Mutating a nanobody against a Cardinium transposase family protein

The starting design is a nanobody (VHH) that sits against a helical stretch of its target and a neighbouring loop. The target is a transposase family protein, possibly just one domain of it, from the Cardinium endosymbiont of Tipula unca. Every structure and outcome here is computed, so statements about binding are predictions rather than measurements.

Target sequence: MALTYKKLSKYPHSLRRLVGIELSQLNAILTSLTPIWSKHLRNSYDRPGRYYKHDLGSMVSLLLIYYRSYTTQEFVGYLFDLDKSNVCRIIKKLEPLLASRF

Starting nanobody: QVQLVESGGGLVQAEGSLRLSCLVSGDVDDYLEAGWYRQAPGKQREFVARIYFNGGPDYADSVRGRFTISKDNSKKTLYLQMGSLQPEDTAVYYCRLIISRSYWGQGTQVTVSS

In silico complex, binder last:
Amino acid sequence: MALTYKKLSKYPHSLRRLVGIELSQLNAILTSLTPIWSKHLRNSYDRPGRYYKHDLGSMVSLLLIYYRSYTTQEFVGYLFDLDKSNVCRIIKKLEPLLASRF
Amino acid sequence: QVQLVESGGGLVQAEGSLRLSCLVSGDVDDYLEAGWYRQAPGKQREFVARIYFNGGPDYADSVRGRFTISKDNSKKTLYLQMGSLQPEDTAVYYCRLIISRSYWGQGTQVTVSS
């Protein structure tokens, strides 16, 4: 079974070790990103196209694990059941939004 | 799966009030957005109001002060309280939910007579 925000949030101690911040801090980040990410999705659905497989919490968790572990995009993709191209797209889109938080 | 069921539309006189409801079925624990849009005859669908699941509401300028969006998480229902209605508010009203993808209701007709 793939990692998700829902699974990680059930085990706050393990979440902290994997993503490098407390669950409460992750939730604060998600709250602040929600209007920004929602606007991105709104604008994307004005055109025919693709949508993201995972929820915002899972994608932010993926990004934080990637930065903390210095691992490959293929490895975090395996953990979250995403191929490398989708991981790359997630990182490219979310990284600028998170940069002002860390 | 997420489904949206709209109700509360109808005919109302100018200056009247109406409350629209949107029942959300399925998993709604995602932390993005719910909102209302409208489409008048011959016009493009336009934003009316939105509320973030962890934040406050946002309104189109044309309805600010007259409409109130709210939610009741225990009933999984989104509301639009419309007051001081005018004929230009006549439209089909749609609820929209944004999670990891966008979901739309089928719409409910609101007609405001002068």

Residues are numbered consecutively along each chain, without an antibody numbering scheme. In the binder's CDR1, L32 nestles among target T34, W37, S38 and L56, while E33 forms a hydrogen bond to target S38 and a salt bridge with target R42. From CDR2, Y52 rests against target T34 and P35, and R50 lies close to target R42 despite their shared positive charge. In CDR3, R96 and I98 also meet target R42, residues 100 to 102 gather around target Y45, and R101 reaches target Y51. Mutations always refer to the binder, and each variant is compared with the parent sequence, the best design up to that point.

With E33R, predicted affinity decreases sharply. The parent's glutamate pairs with target R42 and hydrogen-bonds to target S38, whereas the variant cannot be placed reliably on the target. Arginine probably turns an attraction into a repulsion, in a spot where binder R50 already adds positive charge.

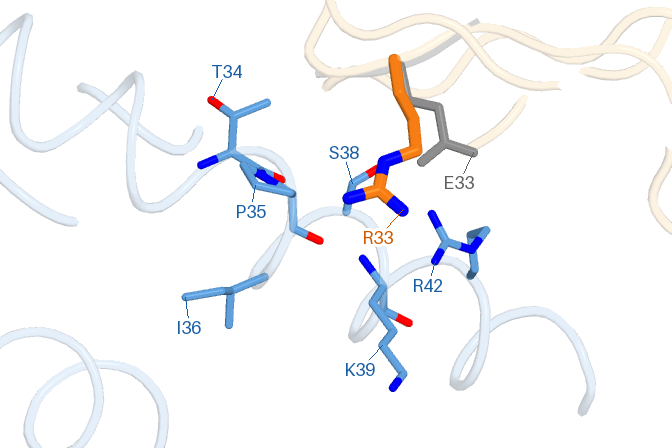
E33R overlaid on the parent's pose near target S38 and R42, with the old side chain in gray, the new one in orange and target residues in blue. Here and below, any dashes link polar atoms that lie close in one sampled model; some don't hold up in repeat predictions, and the text doesn't count them.

L32I/E33V is a poorer predicted binder, and its position on the target is uncertain. Valine cannot form the salt bridge to target R42, and isoleucine, which branches closer to the backbone than leucine, may fit less well beside target W37 and L56. Either mutation could be responsible.

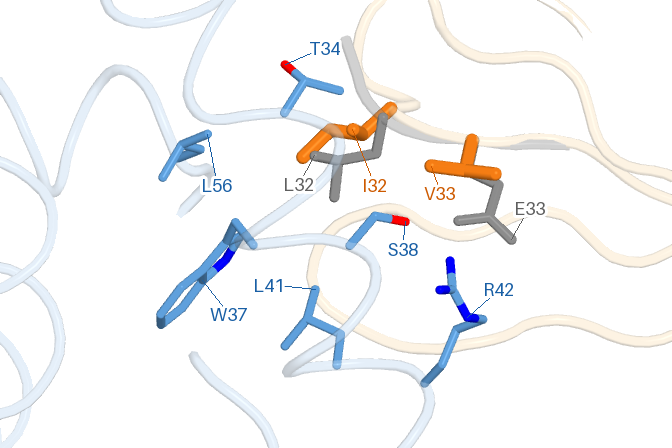
L32I/E33V superimposed on the parent's pose, with target W37, S38, R42 and L56.

D30M makes the modelled interaction stronger. The aspartate only grazes target D55, another acid, while methionine reaches target Y5 and L30. A flexible, nonpolar side chain plausibly suits this hydrophobic patch better. Elsewhere, binder D29 now meets target K6 but also nears target D55, and CDR3 gives up contacts with target Y45 as binder S100 settles against target Y52. D30M joins the parent sequence.

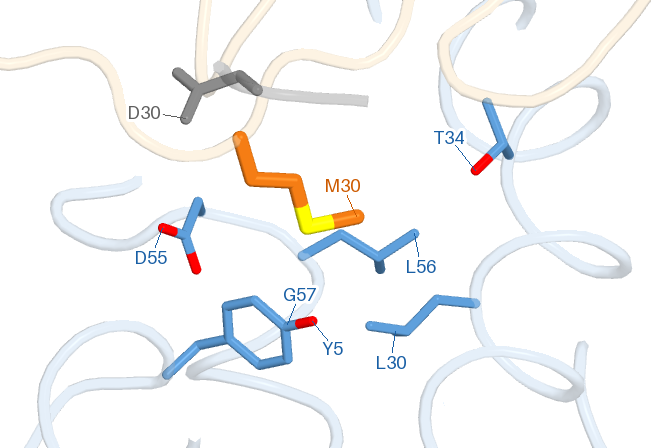
D30M beside target Y5, L30, D55 and L56.

D29I/F53W brings a large predicted gain. Isoleucine keeps the contact with target K6, adds target Y5 and removes the negative charge near target D55. Where phenylalanine makes no consistent contact, the larger tryptophan spans target Y5, N27 and L30. Binder M30 also gains target L56, although binder N54 loses a hydrogen bond to target T31. Both mutations appear to extend the same nonpolar patch, and they are carried forward together, their separate shares unknown.

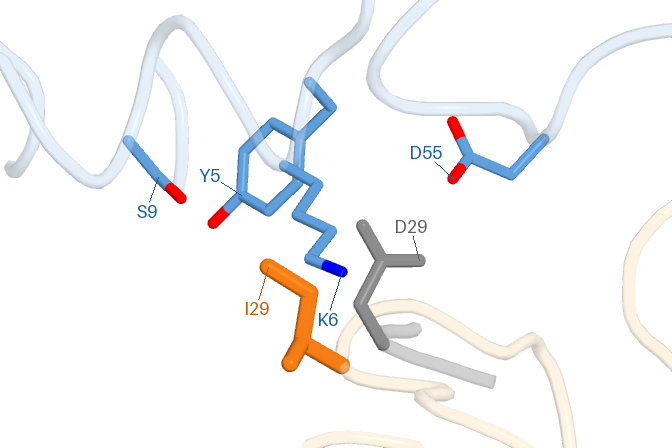
D29I with target Y5, K6, S9 and D55.

For N54T/S100L, predicted binding is much weaker. In the parent, binder N54 lies against target T31 and binder S100 hydrogen-bonds to the backbone of target Y52. Leucine has no hydroxyl to offer, and a branched threonine may strain the CDR2 turn, but the variant has no dependable binding geometry with which to test either idea.

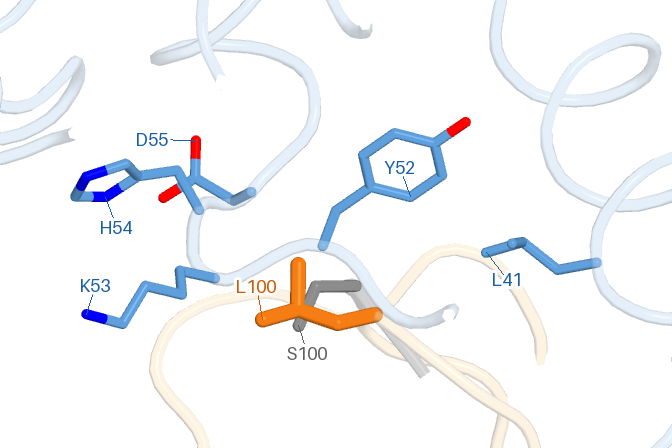
S100L next to target Y52, K53, H54 and D55.

D27L/Y31S causes a large predicted loss. Binder D27 forms a salt bridge with target K6 in the parent, and Y31 brushes target T34, but neither replacement stays in touch with the target. Binder L32 also loses a contact with target L41, while binder N54 regains its hydrogen bond to target T31. The missing charge pair is a plausible cost, though the loss of the tyrosine may matter too.

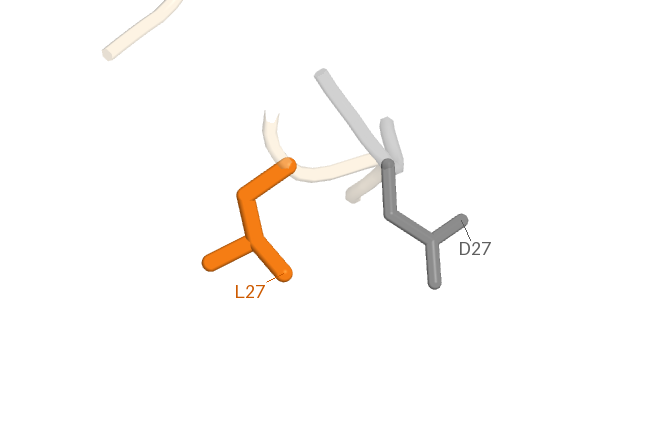
D27L, with the parent superimposed on the variant's pose and no target residue near enough to show.

D27Y/Y31L is a far poorer predicted binder. Tyrosine at 27 only skims target K6, with no salt bridge, and leucine at 31 makes no lasting contact. Binder I29 and W53 both lose target Y5, and L32 loses target L41, although W53 picks up target T31. The mutations seem to disturb the seating of neighbouring residues as well.

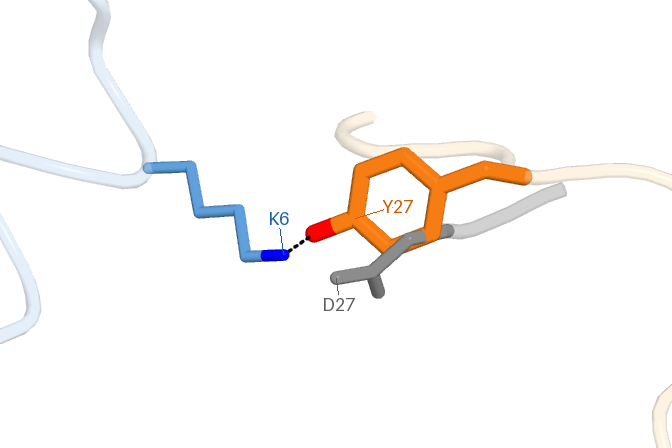
D27Y beside target K6.

Y31L/Y52D greatly weakens the modelled interaction and leaves the binding arrangement unresolved. The parent's Y52 covers target T34 and P35, and aromatic rings often stack well against proline. A short, charged aspartate would give up that surface, but its effect cannot be separated from that of replacing binder Y31.

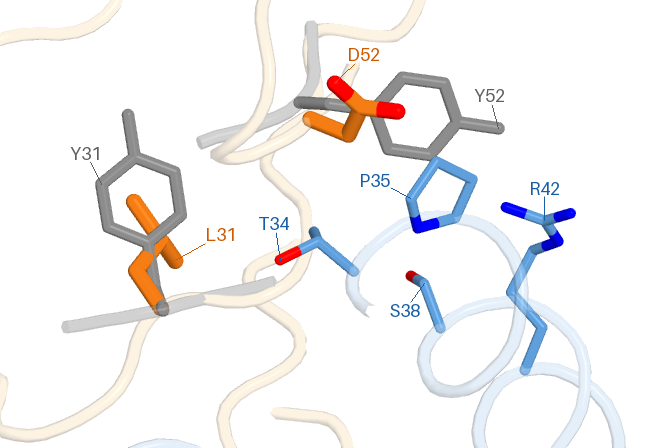
Y31L/Y52D overlaid on the parent's pose, near target T34, P35, S38 and R42.

With L32E/N54G, predicted affinity falls steeply. The parent's leucine fills a site lined by target T34, W37, S38, L41 and L56. Glutamate keeps only W37 and L56, and hydrogen-bonds to the backbone of the latter, while glycine at 54 has just fleeting contact with target T31 and T34. One hydrogen bond is probably poor compensation for putting a charge into a largely nonpolar site.

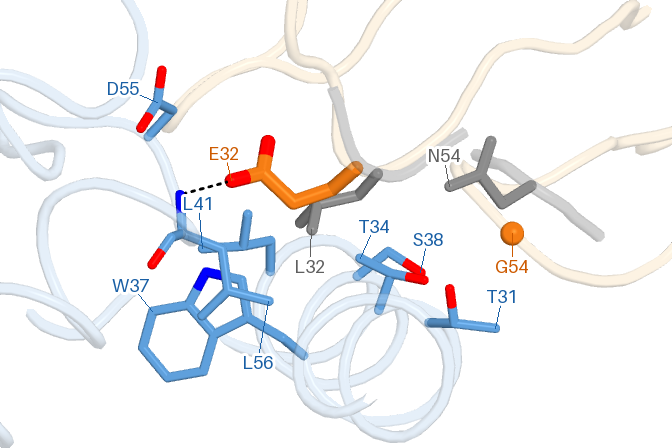
L32E/N54G among target T31, T34, W37, L41 and L56.

Predicted binding is far weaker for D27Y/M30V, which finds no well-defined position on the target. The salt bridge to target K6 is again impossible, and valine may be too short to follow methionine to target Y5, D55 and L56. The result could reflect either change or both.

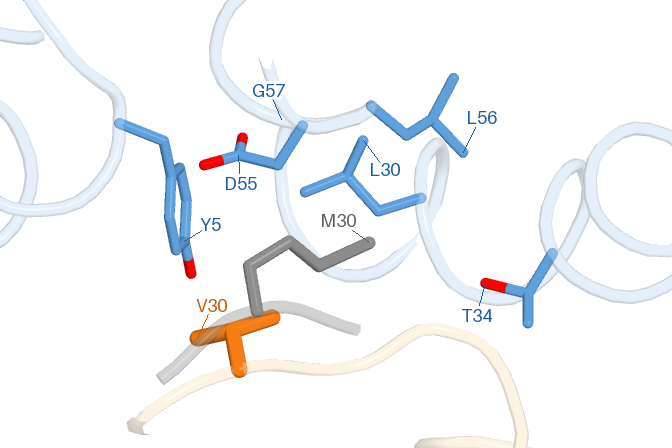
M30V facing target Y5, L30, D55 and L56.

Y31P/I98Y produces a heavy predicted loss, and the model cannot settle how it docks. Proline could distort the CDR1 backbone next to binder L32, while a bulky tyrosine could crowd the space where binder I98 meets target L41 and R42.

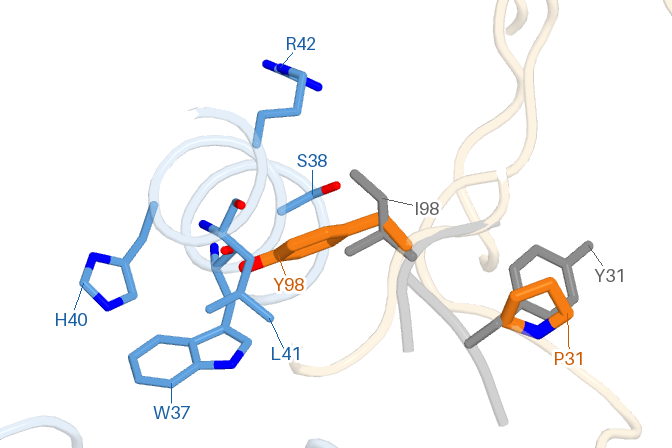
Y31P/I98Y superimposed on the parent's pose, with target W37, S38, L41 and R42.

N54G/S102Y increases predicted affinity. Serine at 102 has no regular partner in the parent, whereas tyrosine lies against target Y45, giving CDR3 an aromatic contact there. Glycine at 54 only brushes target T31 and T34 and may let the turn relax. Binder W53 trades target Y5 for T31, M30 trades target L56 for G57, and E33 lies less snugly against target R42. Both mutations enter the parent sequence. Since N54G is acceptable here, L32E becomes the likelier cause of the earlier L32E/N54G loss.

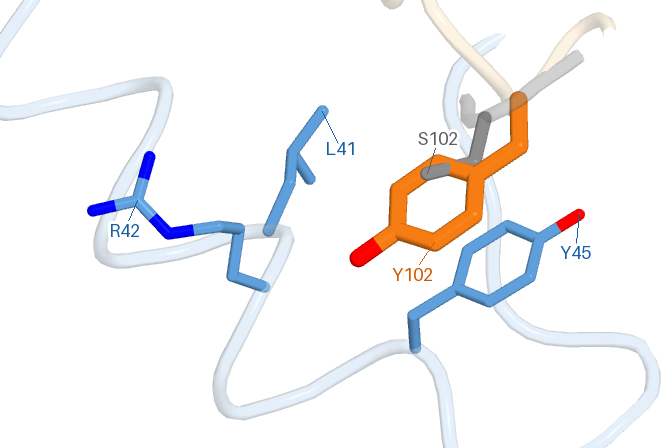
S102Y alongside target L41, R42 and Y45.

Y31H is a much poorer predicted binder, with no reliable placement on the target. The parent's tyrosine makes only glancing contact with target T34, so its contacts do not explain the result. It may instead support the shape of CDR1, which would also fit the losses in the variants carrying serine, leucine or proline here.

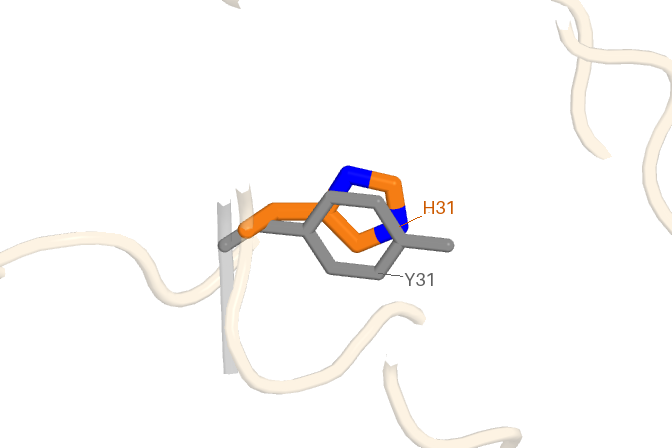
Y31H, with no target residue close enough to appear.

The modelled interaction gets far weaker with G54D, and the docking becomes uncertain. Glycine sits lightly against target T31 and T34, where aspartate would introduce a charge with no obvious partner. The similarly sized asparagine of earlier parents is accommodated, so bulk alone is an unlikely explanation.

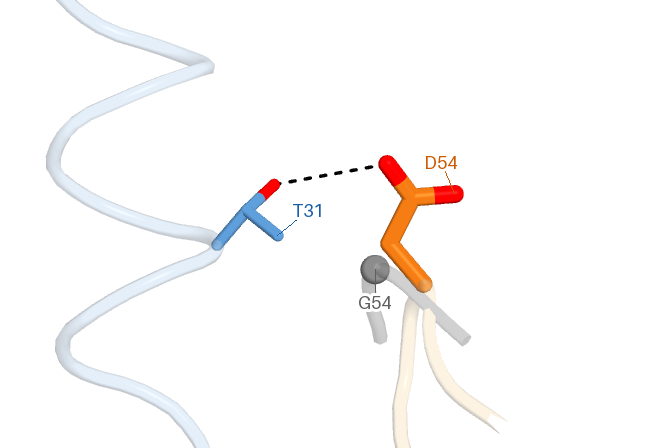
G54D near target T31.

I99V/S100Y leaves predicted affinity essentially unchanged. Valine keeps isoleucine's contact with target D55. Tyrosine at 100 spreads across target Y52, K53 and H54 but lacks serine's hydrogen bond to the backbone of target Y52, so the extra surface may simply offset the lost bond. The parent sequence stays as it is. Room for tyrosine also suggests that bulk at 100 is not why N54T/S100L fares poorly.

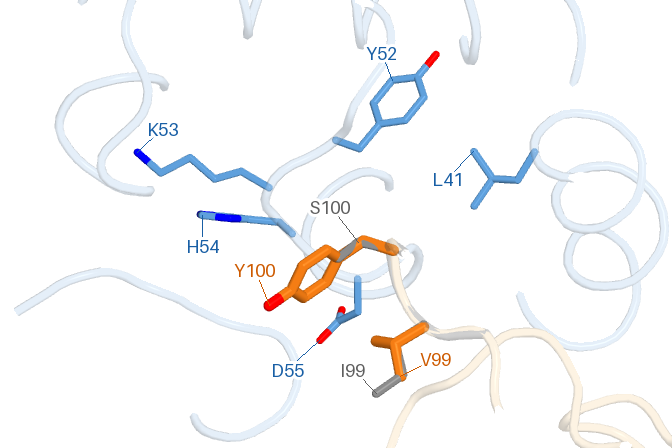
I99V/S100Y against target Y52, K53, H54 and D55.

For W53A/G54D, the predicted loss is large and no clear binding mode emerges. Alanine removes the ring that covers target N27, L30, T31 and T34. However, G54D is already very damaging alone, so this variant says little about the tryptophan's own worth.

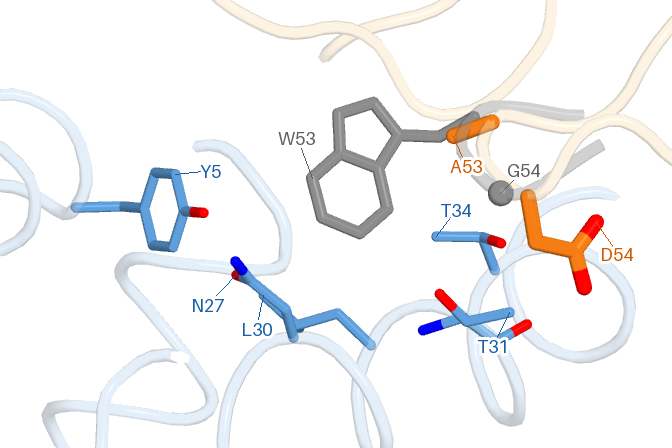
W53A/G54D overlaid on the parent's pose, with target N27, L30, T31 and T34.

W53V/Y102I lowers predicted affinity drastically, leaving its placement in doubt. Two aromatic side chains give way to smaller, branched ones. Valine probably cannot cover the helix from target N27 to T34, and isoleucine offers no ring to target Y45. Nonpolar character seems insufficient at one or both positions.

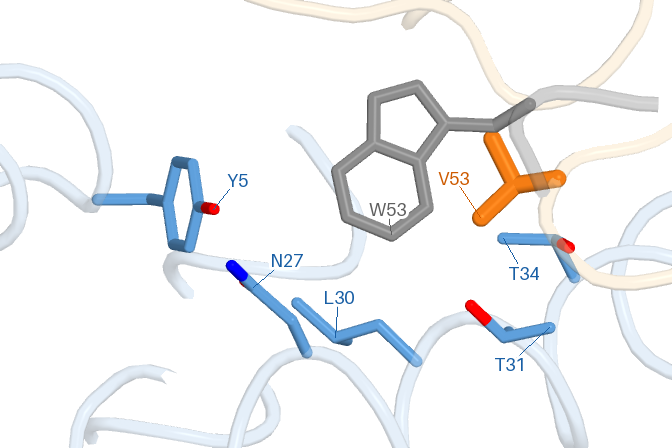
W53V superimposed on the parent's pose, facing target N27, L30, T31 and T34.

G56S/D58E is a better predicted binder. Neither position makes sustained contact with the target before or after mutation, so direct contacts do not account for the gain. An effect on the shape of CDR2 is possible but unproven. Both mutations are adopted into the parent sequence.

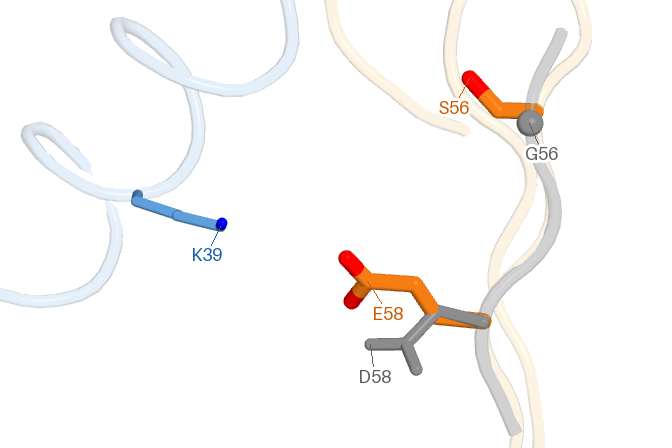
G56S/D58E in the vicinity of target K39.

With L32A/G54Y, predicted binding is much weaker and the model gives no trustworthy docked structure. Alanine would leave a gap where leucine meets target W37, L41 and L56, and tyrosine may be too large beside target T31 and T34. Neither explanation can be singled out.

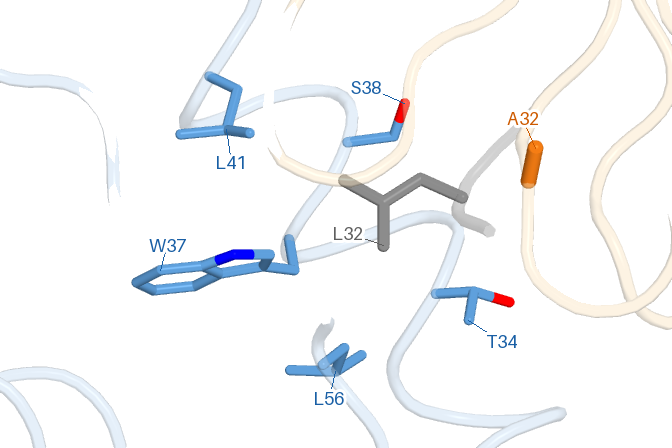
L32A overlaid on the parent's pose, amid target T34, W37, S38, L41 and L56.

The best design overall carries D29I/D30M/F53W/N54G/G56S/D58E/S102Y. It is a far better predicted binder than the starting design, and its interface is modelled with confidence.

Final nanobody: QVQLVESGGGLVQAEGSLRLSCLVSGDVIMYLEAGWYRQAPGKQREFVARIYWGGSPEYADSVRGRFTISKDNSKKTLYLQMGSLQPEDTAVYYCRLIISRYYWGQGTQVTVSS

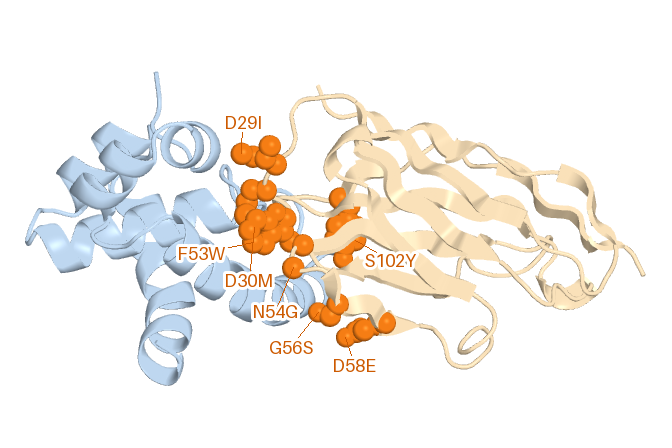
The whole final complex, with the target in pale blue, the binder in pale orange and side chains that differ from the start as orange spheres.

Against this target, the predictions favor broad nonpolar coverage flanked by matched charges. Binder L32 occupies the site around target W37, L41 and L56, I29 and the long side chain of M30 cover target Y5, and W53 lies along the helix from target N27 to T34. The acidic binder residues D27 and E33 pair with target K6 and R42. Aromatic binder residues suit two further surfaces, with Y52 against target P35 and Y102 against target Y45. CDR3 completes the interface through I99 at target D55, R101 at target Y51 and position 100 at target Y52, where serine does about as well as tyrosine paired with I99V.

The predictions also favor keeping tyrosine at binder position 31 and glycine at 54, despite their slight contacts, and retaining S56 and E58 as a pair. They argue against a positive charge at 33, acids at 29, 30, 32 or 54, removal of the acid at 27, and smaller side chains at 30, 32, 52, 53 or 102. The evidence is firmest for positions 30, 31, 33 and 54, where mutations are tested singly, while the other preferences are inferred from paired changes.